The target is a bacterial N-acylneuraminate cytidylyltransferase, also annotated as a CMP-N,N'-diacetyllegionaminic acid synthase.

Its sequence is: MYEDKRVLAIIPARGGSKRIPGKNVKILGDKPLIAWTVEAAKKSAYIDRLILSSDDNAIAKVAQEHGCDVPFMRPDSLATDTATSADVVIHALNFLGDGLFDYVILLQPTSPFRSCEDVDGAIKGCLSGGFSSLISTRPVRENPSWMYSQEGEVLSSLSERLGEAASLRWQILNGAIYVFDVRWFLRNRAFMDEKTRLYSMPWERSVDIDTMEDWAWAEFLLDKGILTWR

The site is mostly helical. It offers the nonpolar side chains of Trp203, Ala216, Trp217, Phe220 and Leu221, along with the charges of Glu204, Glu213, Asp214 and Lys224. Loops contribute Arg141, Gly225 and Ile226.

We begin with a 76-residue minibinder: MTKEEAIKFIKDSIDYFVDHFEDIEEEDAKKFKKAGDEYLEDFSNEDAYVEFMKIFLKYGGWDPKELFKAYLVLEN

Predicted starting complex, target first:
């Protein structure tokens, strides 16, 4: 709870990873991938309830062992490649019942390196100002002045199209944290609009694991002591 | 990526840091170049590479996973 607002945390985790089989239960460093996200959420000062949404019993078992509640198993219709994250959140809210939570924080387990301070900072950043949503980002490392669009063999400069905007400090969504007002979300069926607040995270806490190369990178960061907040 | 390409990528990263970061702290710039040069002299020097990577992550330039790929090639 933050300033009398009730906060639900949802960890969405499917069993059907194609590029890394069993990804959410695979050991990253010293614990399963999903356990990194469960542990960061459990350390939060502001989360009132932490739940898993999964179709996979092995993921559910690991999440429960690390202190994540599993009030339901996700229906198969919501575990497809076409199911949206919005549908997953709506299902969880409907199962738990109306009016129990004011805000949701959605925590994707493929972003294992967000800290407890990132979780609480994002909750506070959204709720303290009464904002309807906040999404985590990282700085773009690629320089827009070096970017070109390609059509066949023809390159067109991005910096010429952007003009003065090419010198702005750009941000990109990192997928790690989504915070949103429940009523606003149910009305809009979206995680962001033009008023959405941003929470900037450094690159090393913005790791997103989709491929075995991402996995090797995450293991390198842990093994070489580059990530020190654990 | 070949070993020659990996070496070139690391050298290019050093040159980019020195030439293109107007607001990089002088101390970090010196450490970055020193660590990069030490690694280029001895690819078994993991401490040099870690220092190089830590400073790269602070300031940027390109995708750090490309530097990691170069490391994997040179460790072979």
């Amino acid at each position: 709870m933050y300033e009398d607002k009730r906060v639900l945390a949802i960890i969405p985790a499917r069993g059907g990873s194609k590029r890394i089989p069993g990804k959410n239960v695979k050991i990253l460093g010293d614990k399963p991938l999903i356990a990194w996200t469960v542990e960061a959420a459990k350390k939060s000062a502001y989360i009132d309830r932490l739940i898993l949404s999964s179709d996979d019993n092995a993921i559910a078992k690991v999440a429960q062992e690390h202190g994540c509640d599993v009030p339901f198993m996700r229906p198969d219709s919501l575990a497809t490649d076409t199911a949206t994250s919005a549908d997953v959140v709506i299902h969880a809210l409907n199962f738990l019942g109306d009016g129990l939570f004011d805000y949701v924080i959605l925590l994707q387990p493929t972003s294992p390196f967000r800290s407890c301070e990132d979780v609480d900072g994002a909750i506070k950043g959204c709720l303290s100002g009464g904002f309807s949503s906040l999404i985590s980002t990282r700085p773009v490392r690629e320089n827009p002045s070096w970017m070109y669009s390609q059509e066949g063999e023809v390159l067109s400069s991005l910096s010429e199209r952007l003009g003065e905007a090419a010198s702005l400090r750009w941000q990109i969504l990192n997928g790690a944290i989504y915070v949103f007002d429940v009523r606003w979300f149910l009305r809009n069926r979206a995680f962001m609009d033009e008023k959405t607040r941003l929470y900037s995270m450094p690159w090393e806490r913005s790791v997103d694991i989709d491929t075995m190369e991402d996995w090797a990178w995450a293991e390198f960061l842990l093994d070489k002591g580059i990530l020190t907040w654990r | 990526m070949t070993k020659e390409e990996a070496i070139k990528f690391i050298k290019d990263s050093i040159d980019y840091f020195v030439d293109h970061f107007e607001d990089i702290e002088e101390e970090d710039a010196k450490k970055f170049k020193k660590a990069g040069d030490e690694y280029l002299e001895d690819f078994s020097n993991e401490d040099a590479y870690v220092e190089f990577m830590k400073i790269f992550l602070k300031y940027g330039g390109w995708d750090p996973k490309e530097l990691f790929k170069a490391y994997l090639v040179l460790e072979n």

It meets the target mainly through helix 3, helix 4 and the loop between them. Every residue numbered above 76 here is the target's, and the rest are the binder's. All the structures are computed, and every verdict on binding comes from a prediction about the interface, with nothing measured. Each mutant is made from and compared with the reference, the best design so far.

Q: In helix 3, Leu57 lies against Trp203 and Trp217 and has a backbone hydrogen bond to Arg141. In helix 4, Lys69 forms a salt bridge with Glu213. What happens if we change leucine 57 to valine and lysine 69 to tyrosine?

A: The modelled interaction gets weaker, and the starting design remains the reference. No reliable bound arrangement emerges, so we can only infer that valine reaches the tryptophans less well, or that uncharged tyrosine is a poorer partner for Glu213.

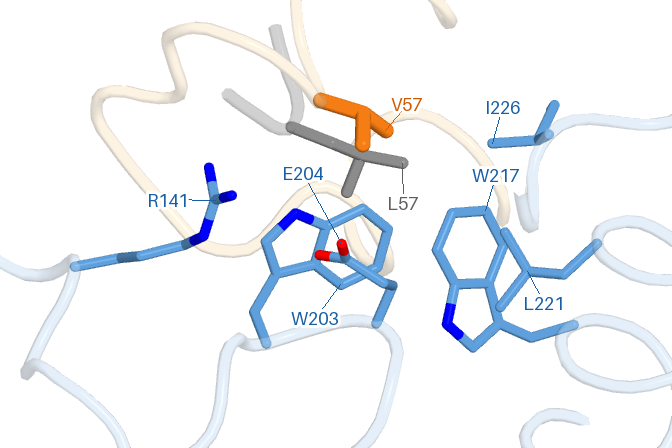
Leucine 57 to valine near Arg141, Trp203 and Trp217, with the old side chain gray, the new one orange and target residues blue. These views use one predicted model apiece and draw its polar contacts as dashes; the text goes by what most predictions agree on, which may be fewer bonds.

Q: Tyr49 in helix 3 and Tyr71 in helix 4 both touch Phe220, while the loop's Asp63 rests on Trp203. What about tyrosine 49 to lysine, aspartate 63 to tyrosine and tyrosine 71 to asparagine?

A: This mutant is disfavored by the calculation, which cannot place it with confidence. Replacing the rings around Phe220 with polar groups may be costly, but the loop substitution could matter too.

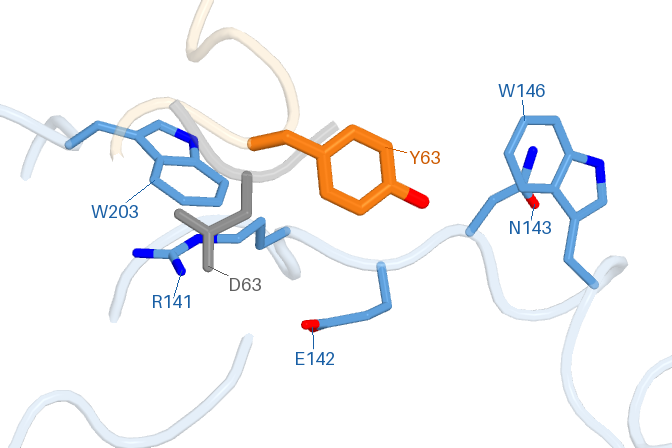
Aspartate 63 to tyrosine, with the target's Arg141, Glu142, Trp146 and Trp203.

Q: Tyr49 contacts Phe220, and a turn further along, Met53 contacts Trp217. How do tyrosine 49 to isoleucine and methionine 53 to phenylalanine fare?

A: Together they are predicted to boost binding, and both enter the reference. Ile49 has no lasting contact, but Phe53 spans Trp217, Phe220 and Ile226. Tyr59 and Gly61 gain backbone hydrogen bonds to Arg141, while Asp63 leaves Trp203. Fuller coverage of the nonpolar patch may help, though neither substitution can take the credit alone.

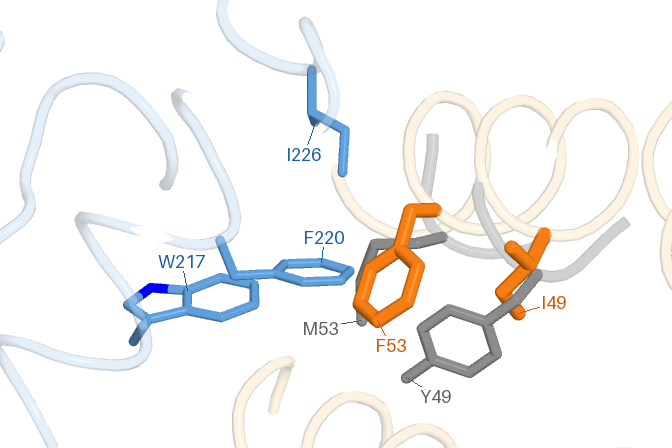
Methionine 53 to phenylalanine and tyrosine 49 to isoleucine, beside the target's Trp217, Phe220 and Ile226.

Q: Phe52 in helix 3 has no steady partner on the target, and the loop's Gly61 hydrogen bonds with Arg141, backbone to backbone. What follows from phenylalanine 52 to methionine and glycine 61 to proline?

A: The modelled interaction gets stronger, so this becomes the reference. Met52 also lacks a partner, and Pro61 only grazes Arg141. Asp63 returns to Trp203, Leu57 leaves it, and Trp62 loses its backbone hydrogen bond to Arg141. These contacts do not explain the gain; perhaps proline stiffens the loop in a useful shape.

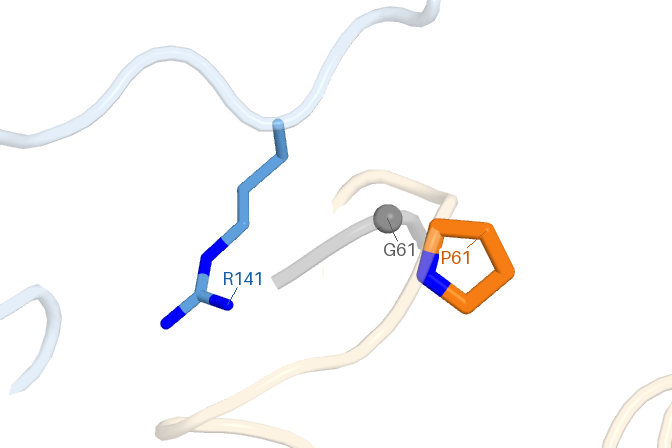
Glycine 61 to proline, next to the target's Arg141.

Q: Glu46 in helix 3 pairs with Lys224, and Leu57 still meets Trp217 and Arg141. What do you expect from glutamate 46 to aspartate and leucine 57 to aspartate?

A: They are predicted to diminish binding sharply. Asp46 keeps the salt bridge. Asp57 keeps the backbone hydrogen bond but trades Trp217 for Trp203 and sits close to Glu204, while Asp63 now lies near Glu142. Repulsion between acids and lost nonpolar packing are the likely costs.

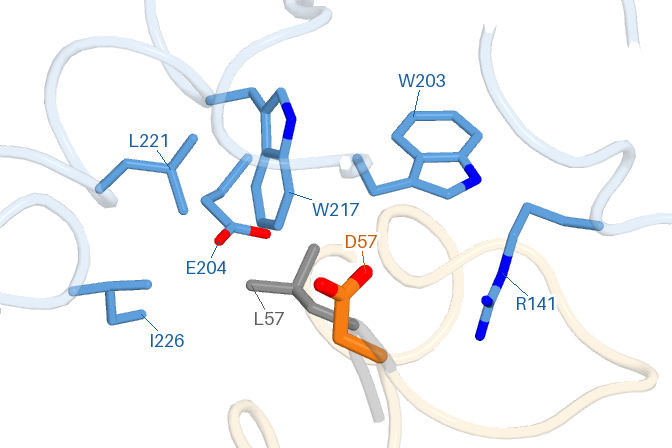
Leucine 57 to aspartate, among the target's Arg141, Trp203, Glu204 and Trp217.

Q: Phe53 covers Trp217, Phe220 and Ile226, and its neighbor Lys54 just brushes Gly225 and Ile226. What if we change phenylalanine 53 to methionine and lysine 54 to phenylalanine?

A: The pair is predicted to be deleterious. Met53 reaches the same residues as the ring it replaces, and Phe54 settles against Ile226, so the contacts offer no clear reason.

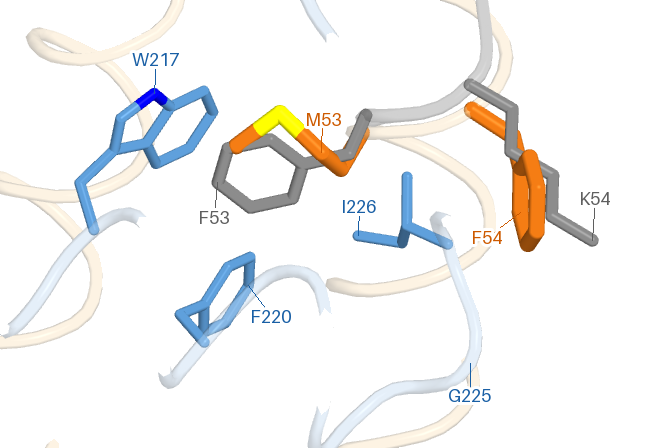
Phenylalanine 53 to methionine and lysine 54 to phenylalanine, with the target's Trp217, Phe220, Gly225 and Ile226.

Q: The side chain of Leu57 touches Trp217, and Phe68 in helix 4 lies across Ala216, Trp217 and Phe220. Where do leucine 57 to serine and phenylalanine 68 to lysine take us?

A: The modelled interaction gets much weaker, and the binder has no dependable placement. A small polar residue and a charged one probably make poor cover for the target's aromatic rings.

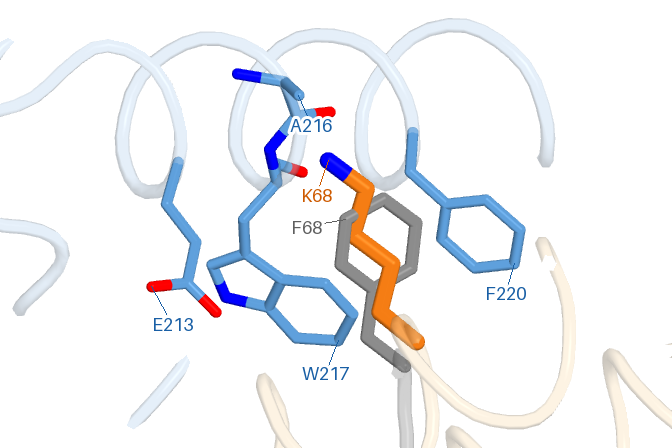
Phenylalanine 68 to lysine, facing the target's Glu213, Ala216, Trp217 and Phe220.

Q: Early in helix 4, Pro64 nestles against Trp203 and Trp217, and further on Lys69 pairs with Glu213. What comes of proline 64 to histidine and lysine 69 to glutamine?

A: This mutant is strongly disfavored by the calculation. His64 keeps both tryptophans and even hydrogen bonds to Trp217, but Gln69 lets go of the target, Asp63 loses Trp203 and Lys65 loses Trp217. The new bond apparently cannot offset the lost salt bridge and packing.

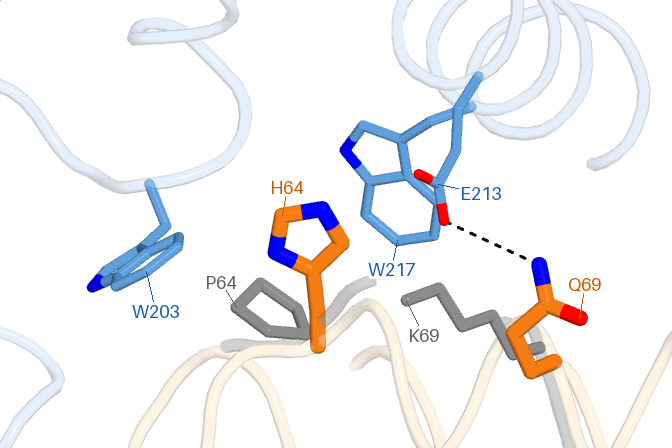
Proline 64 to histidine and lysine 69 to glutamine, with the target's Trp203, Glu213 and Trp217.

Q: Phe56 in helix 3 makes only glancing contact with Arg141, and Lys69 has its bridge to Glu213. How about phenylalanine 56 to tyrosine and lysine 69 to arginine?

A: The combination is predicted to be beneficial and is carried forward. Tyr56 makes a backbone hydrogen bond to Arg141, and Arg69 preserves the salt bridge. Arginine's broad charged group may suit the glutamate, though the gain could equally come from position 56.

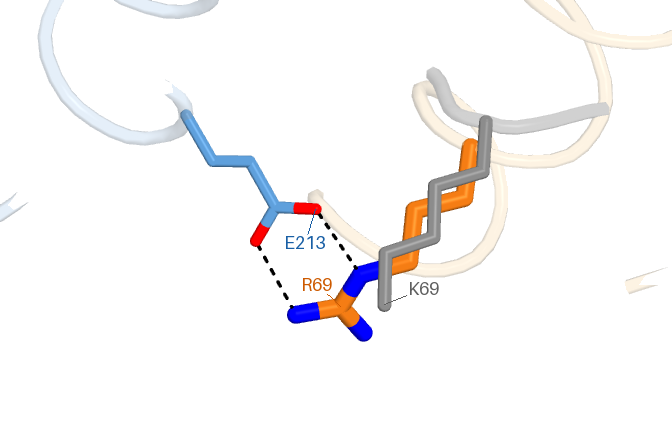
Lysine 69 to arginine, opposite the target's Glu213.

Q: Val50 in helix 3 leans on Lys224, and Arg69 now pairs with Glu213. What is the effect of valine 50 to glutamate and arginine 69 to methionine?

A: Predicted binding is greatly diminished. Glu50 touches Lys224 without forming a salt bridge, Met69 touches Glu213 but has no charge to offer, and Lys54 slips off Ile226. Losing the charge pair at position 69 is a plausible contributor.

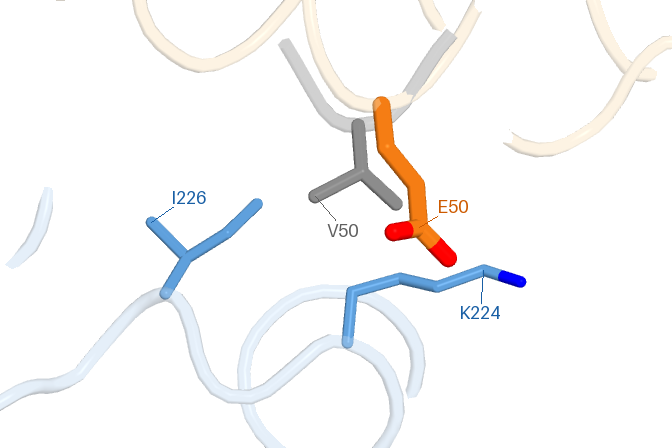
Valine 50 to glutamate, near the target's Lys224 and Ile226.

Q: With Val50 against Lys224 and Asp63 against Trp203, what would valine 50 to tyrosine and aspartate 63 to isoleucine do?

A: The calculation heavily disfavors them and finds no convincing complex. Tyrosine may be too bulky here, or branched isoleucine may distort the loop, but we have no contacts to check either idea against.

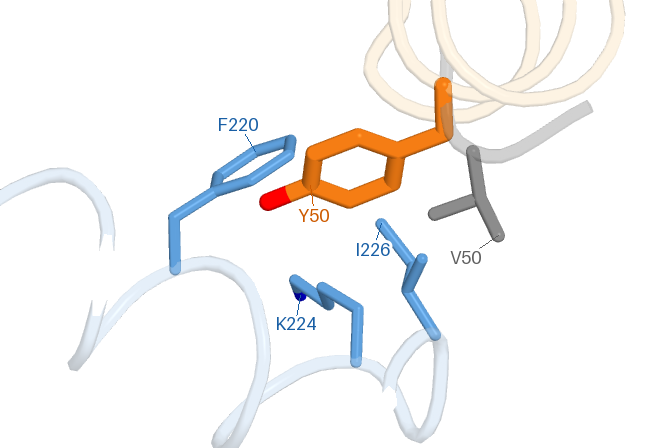
Valine 50 to tyrosine, with the target's Phe220, Lys224 and Ile226.

Q: Phe53 still lies on Trp217, Phe220 and Ile226, whereas Val73 in helix 4 has no regular target contact. What happens with phenylalanine 53 to methionine and valine 73 to threonine?

A: The change is predicted to be about neutral, and the reference stays. Met53 keeps the same partners, and Thr73 gains none. Either nonpolar side chain seems to serve at 53, which hints that phenylalanine at 54 is the liability in the earlier pairing.

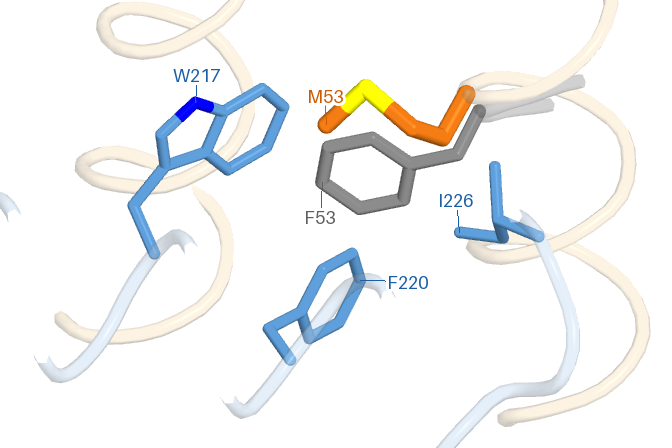
Phenylalanine 53 to methionine, against the target's Trp217, Phe220 and Ile226.

Q: Asp63 touches Trp203, and Tyr71 touches Phe220. How does the calculation treat aspartate 63 to glutamate and tyrosine 71 to lysine?

A: It predicts them to be highly deleterious. Both contacts persist, and Glu63 adds a salt bridge to Arg138, but it also approaches the like-charged Glu142. Pro64 picks up Arg141, while Lys54 loses Ile226. Repulsion, or the loss of a ring beside Phe220, may outweigh the new bridge.

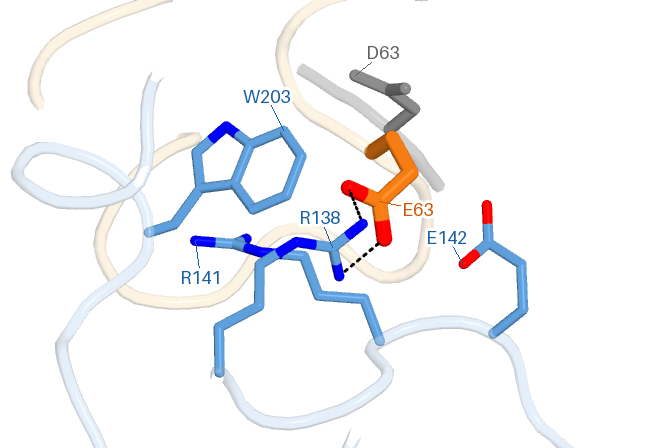
Aspartate 63 to glutamate, among the target's Arg138, Arg141, Glu142 and Trp203.

Q: Phe53 and Phe68 share Trp217 and Phe220, while Lys65 in helix 4 lies along Trp217 and pairs with Asp214. What if we combine phenylalanine 53 to leucine, lysine 65 to glutamate and phenylalanine 68 to lysine?

A: The modelled interaction becomes far weaker, with no trustworthy structure to inspect. An acid near Asp214 and a charge on the aromatic patch are both likely to fit badly; leucine's share is unknown.

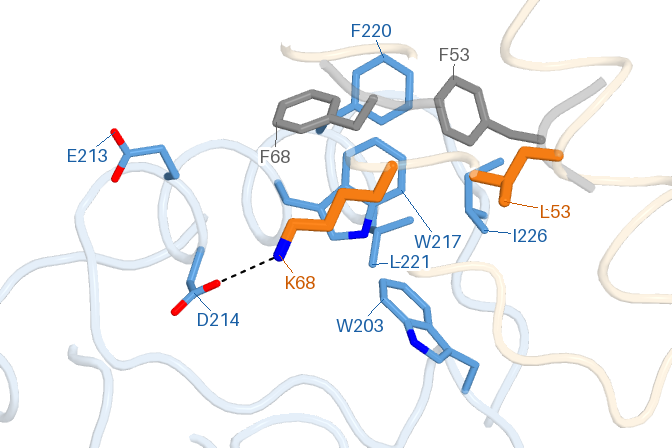
Phenylalanine 68 to lysine and phenylalanine 53 to leucine, with target residues including Asp214, Trp217 and Phe220.

Q: Phe68 contacts Ala216, Trp217 and Phe220, and Arg69 bridges to Glu213. What about phenylalanine 68 to leucine and arginine 69 to histidine?

A: A large loss of binding is predicted. Leu68 keeps the aromatic partners but misses Ala216, and His69 holds no steady contact. Pro64 gains Arg141 and Lys65 gains Glu213, while Asp63 loses Trp203. The smaller side chain at 68 and the broken salt bridge could each contribute.

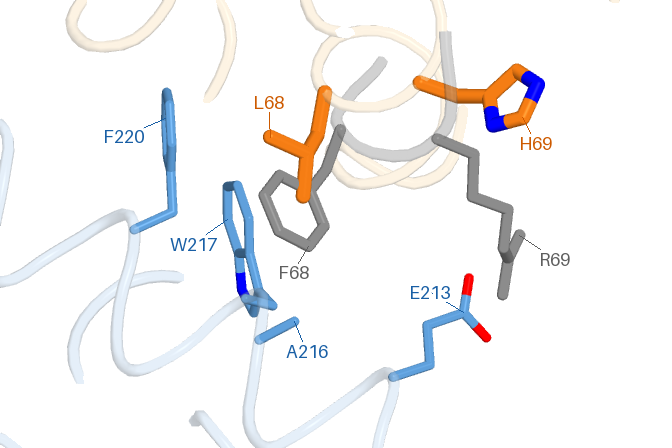
Phenylalanine 68 to leucine and arginine 69 to histidine, beside the target's Glu213, Ala216, Trp217 and Phe220.

Q: Glu46 pairs with Lys224, and Phe68 sits on that same nonpolar patch. How do glutamate 46 to tryptophan and phenylalanine 68 to valine turn out?

A: They are strongly disfavored by the calculation, and the binder's position is uncertain. Tryptophan cannot form the salt bridge, and valine is probably too short to fill the ring's place.

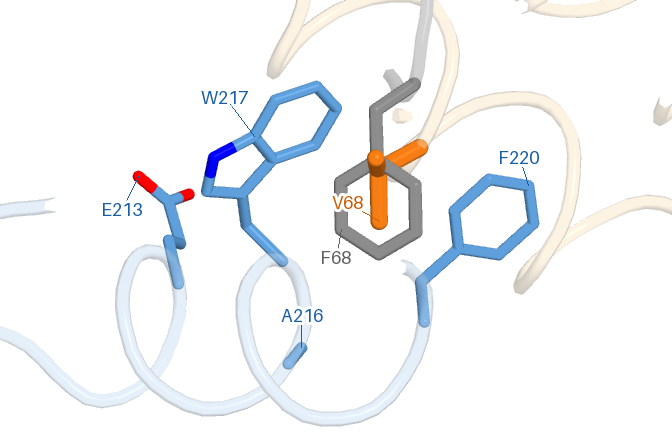
Phenylalanine 68 to valine, with the target's Glu213, Ala216, Trp217 and Phe220.

Q: Ser13 in helix 1 has no stable target contact, Tyr59 in helix 3 skims Arg141, and Lys65 meets Trp217 and bridges to Asp214. What results from serine 13 to threonine, tyrosine 59 to glutamate and lysine 65 to leucine?

A: This mutant is favored by the calculation and becomes the reference. Thr13 and Glu59 engage the target as little as their predecessors, while Leu65 gives up the salt bridge and stays on Trp217. Ile49 gains Phe220, and Val50 loses Lys224. Leucine may be the better companion for tryptophan, though its effect is not isolated.

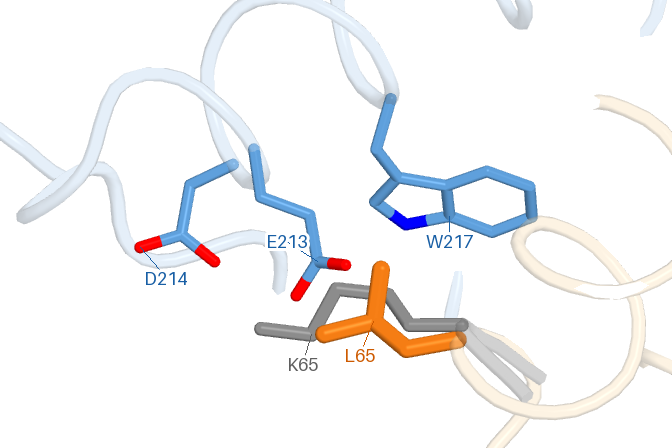
Lysine 65 to leucine, near the target's Glu213, Asp214 and Trp217.

That reference is the best design overall, and its modelled interaction is far stronger than at the start. It carries Thr13, Ile49, Met52, Phe53, Tyr56, Glu59, Pro61, Leu65 and Arg69.

Its sequence is: MTKEEAIKFIKDTIDYFVDHFEDIEEEDAKKFKKAGDEYLEDFSNEDAIVEMFKIYLKEGPWDPLELFRAYLVLEN

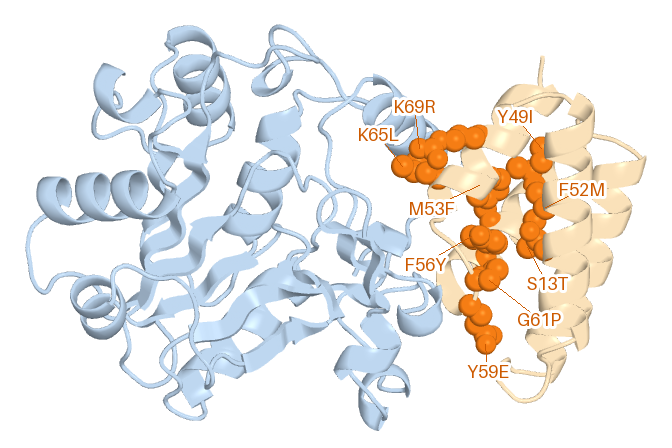
The final complex, with the target pale blue, the binder pale orange and side chains that differ from the start as orange spheres.

So what does this target want? The predictions favor a nonpolar face around its Trp217 and Phe220, built from phenylalanine or methionine at binder position 53, leucine at 57 and 65, proline at 64 and phenylalanine at 68, with Ile49 and Tyr71 alongside. At the edges, the favored design pairs Glu46 with Lys224 and a positive side chain at 69 with Glu213, while the bridge to Asp214 appears dispensable. Tyr56, Leu57, Gly60 and Trp62 hold Arg141 through backbone hydrogen bonds, and Asp63 rests on Trp203.

The predictions disfavor mutants that put smaller or polar residues at 57 or 68, remove the positive charge at 69, replace Val50, Asp63 or Tyr71, or bring acids close to Glu142 or Glu204. Because the substitutions always come in groups, each of these preferences is an inference.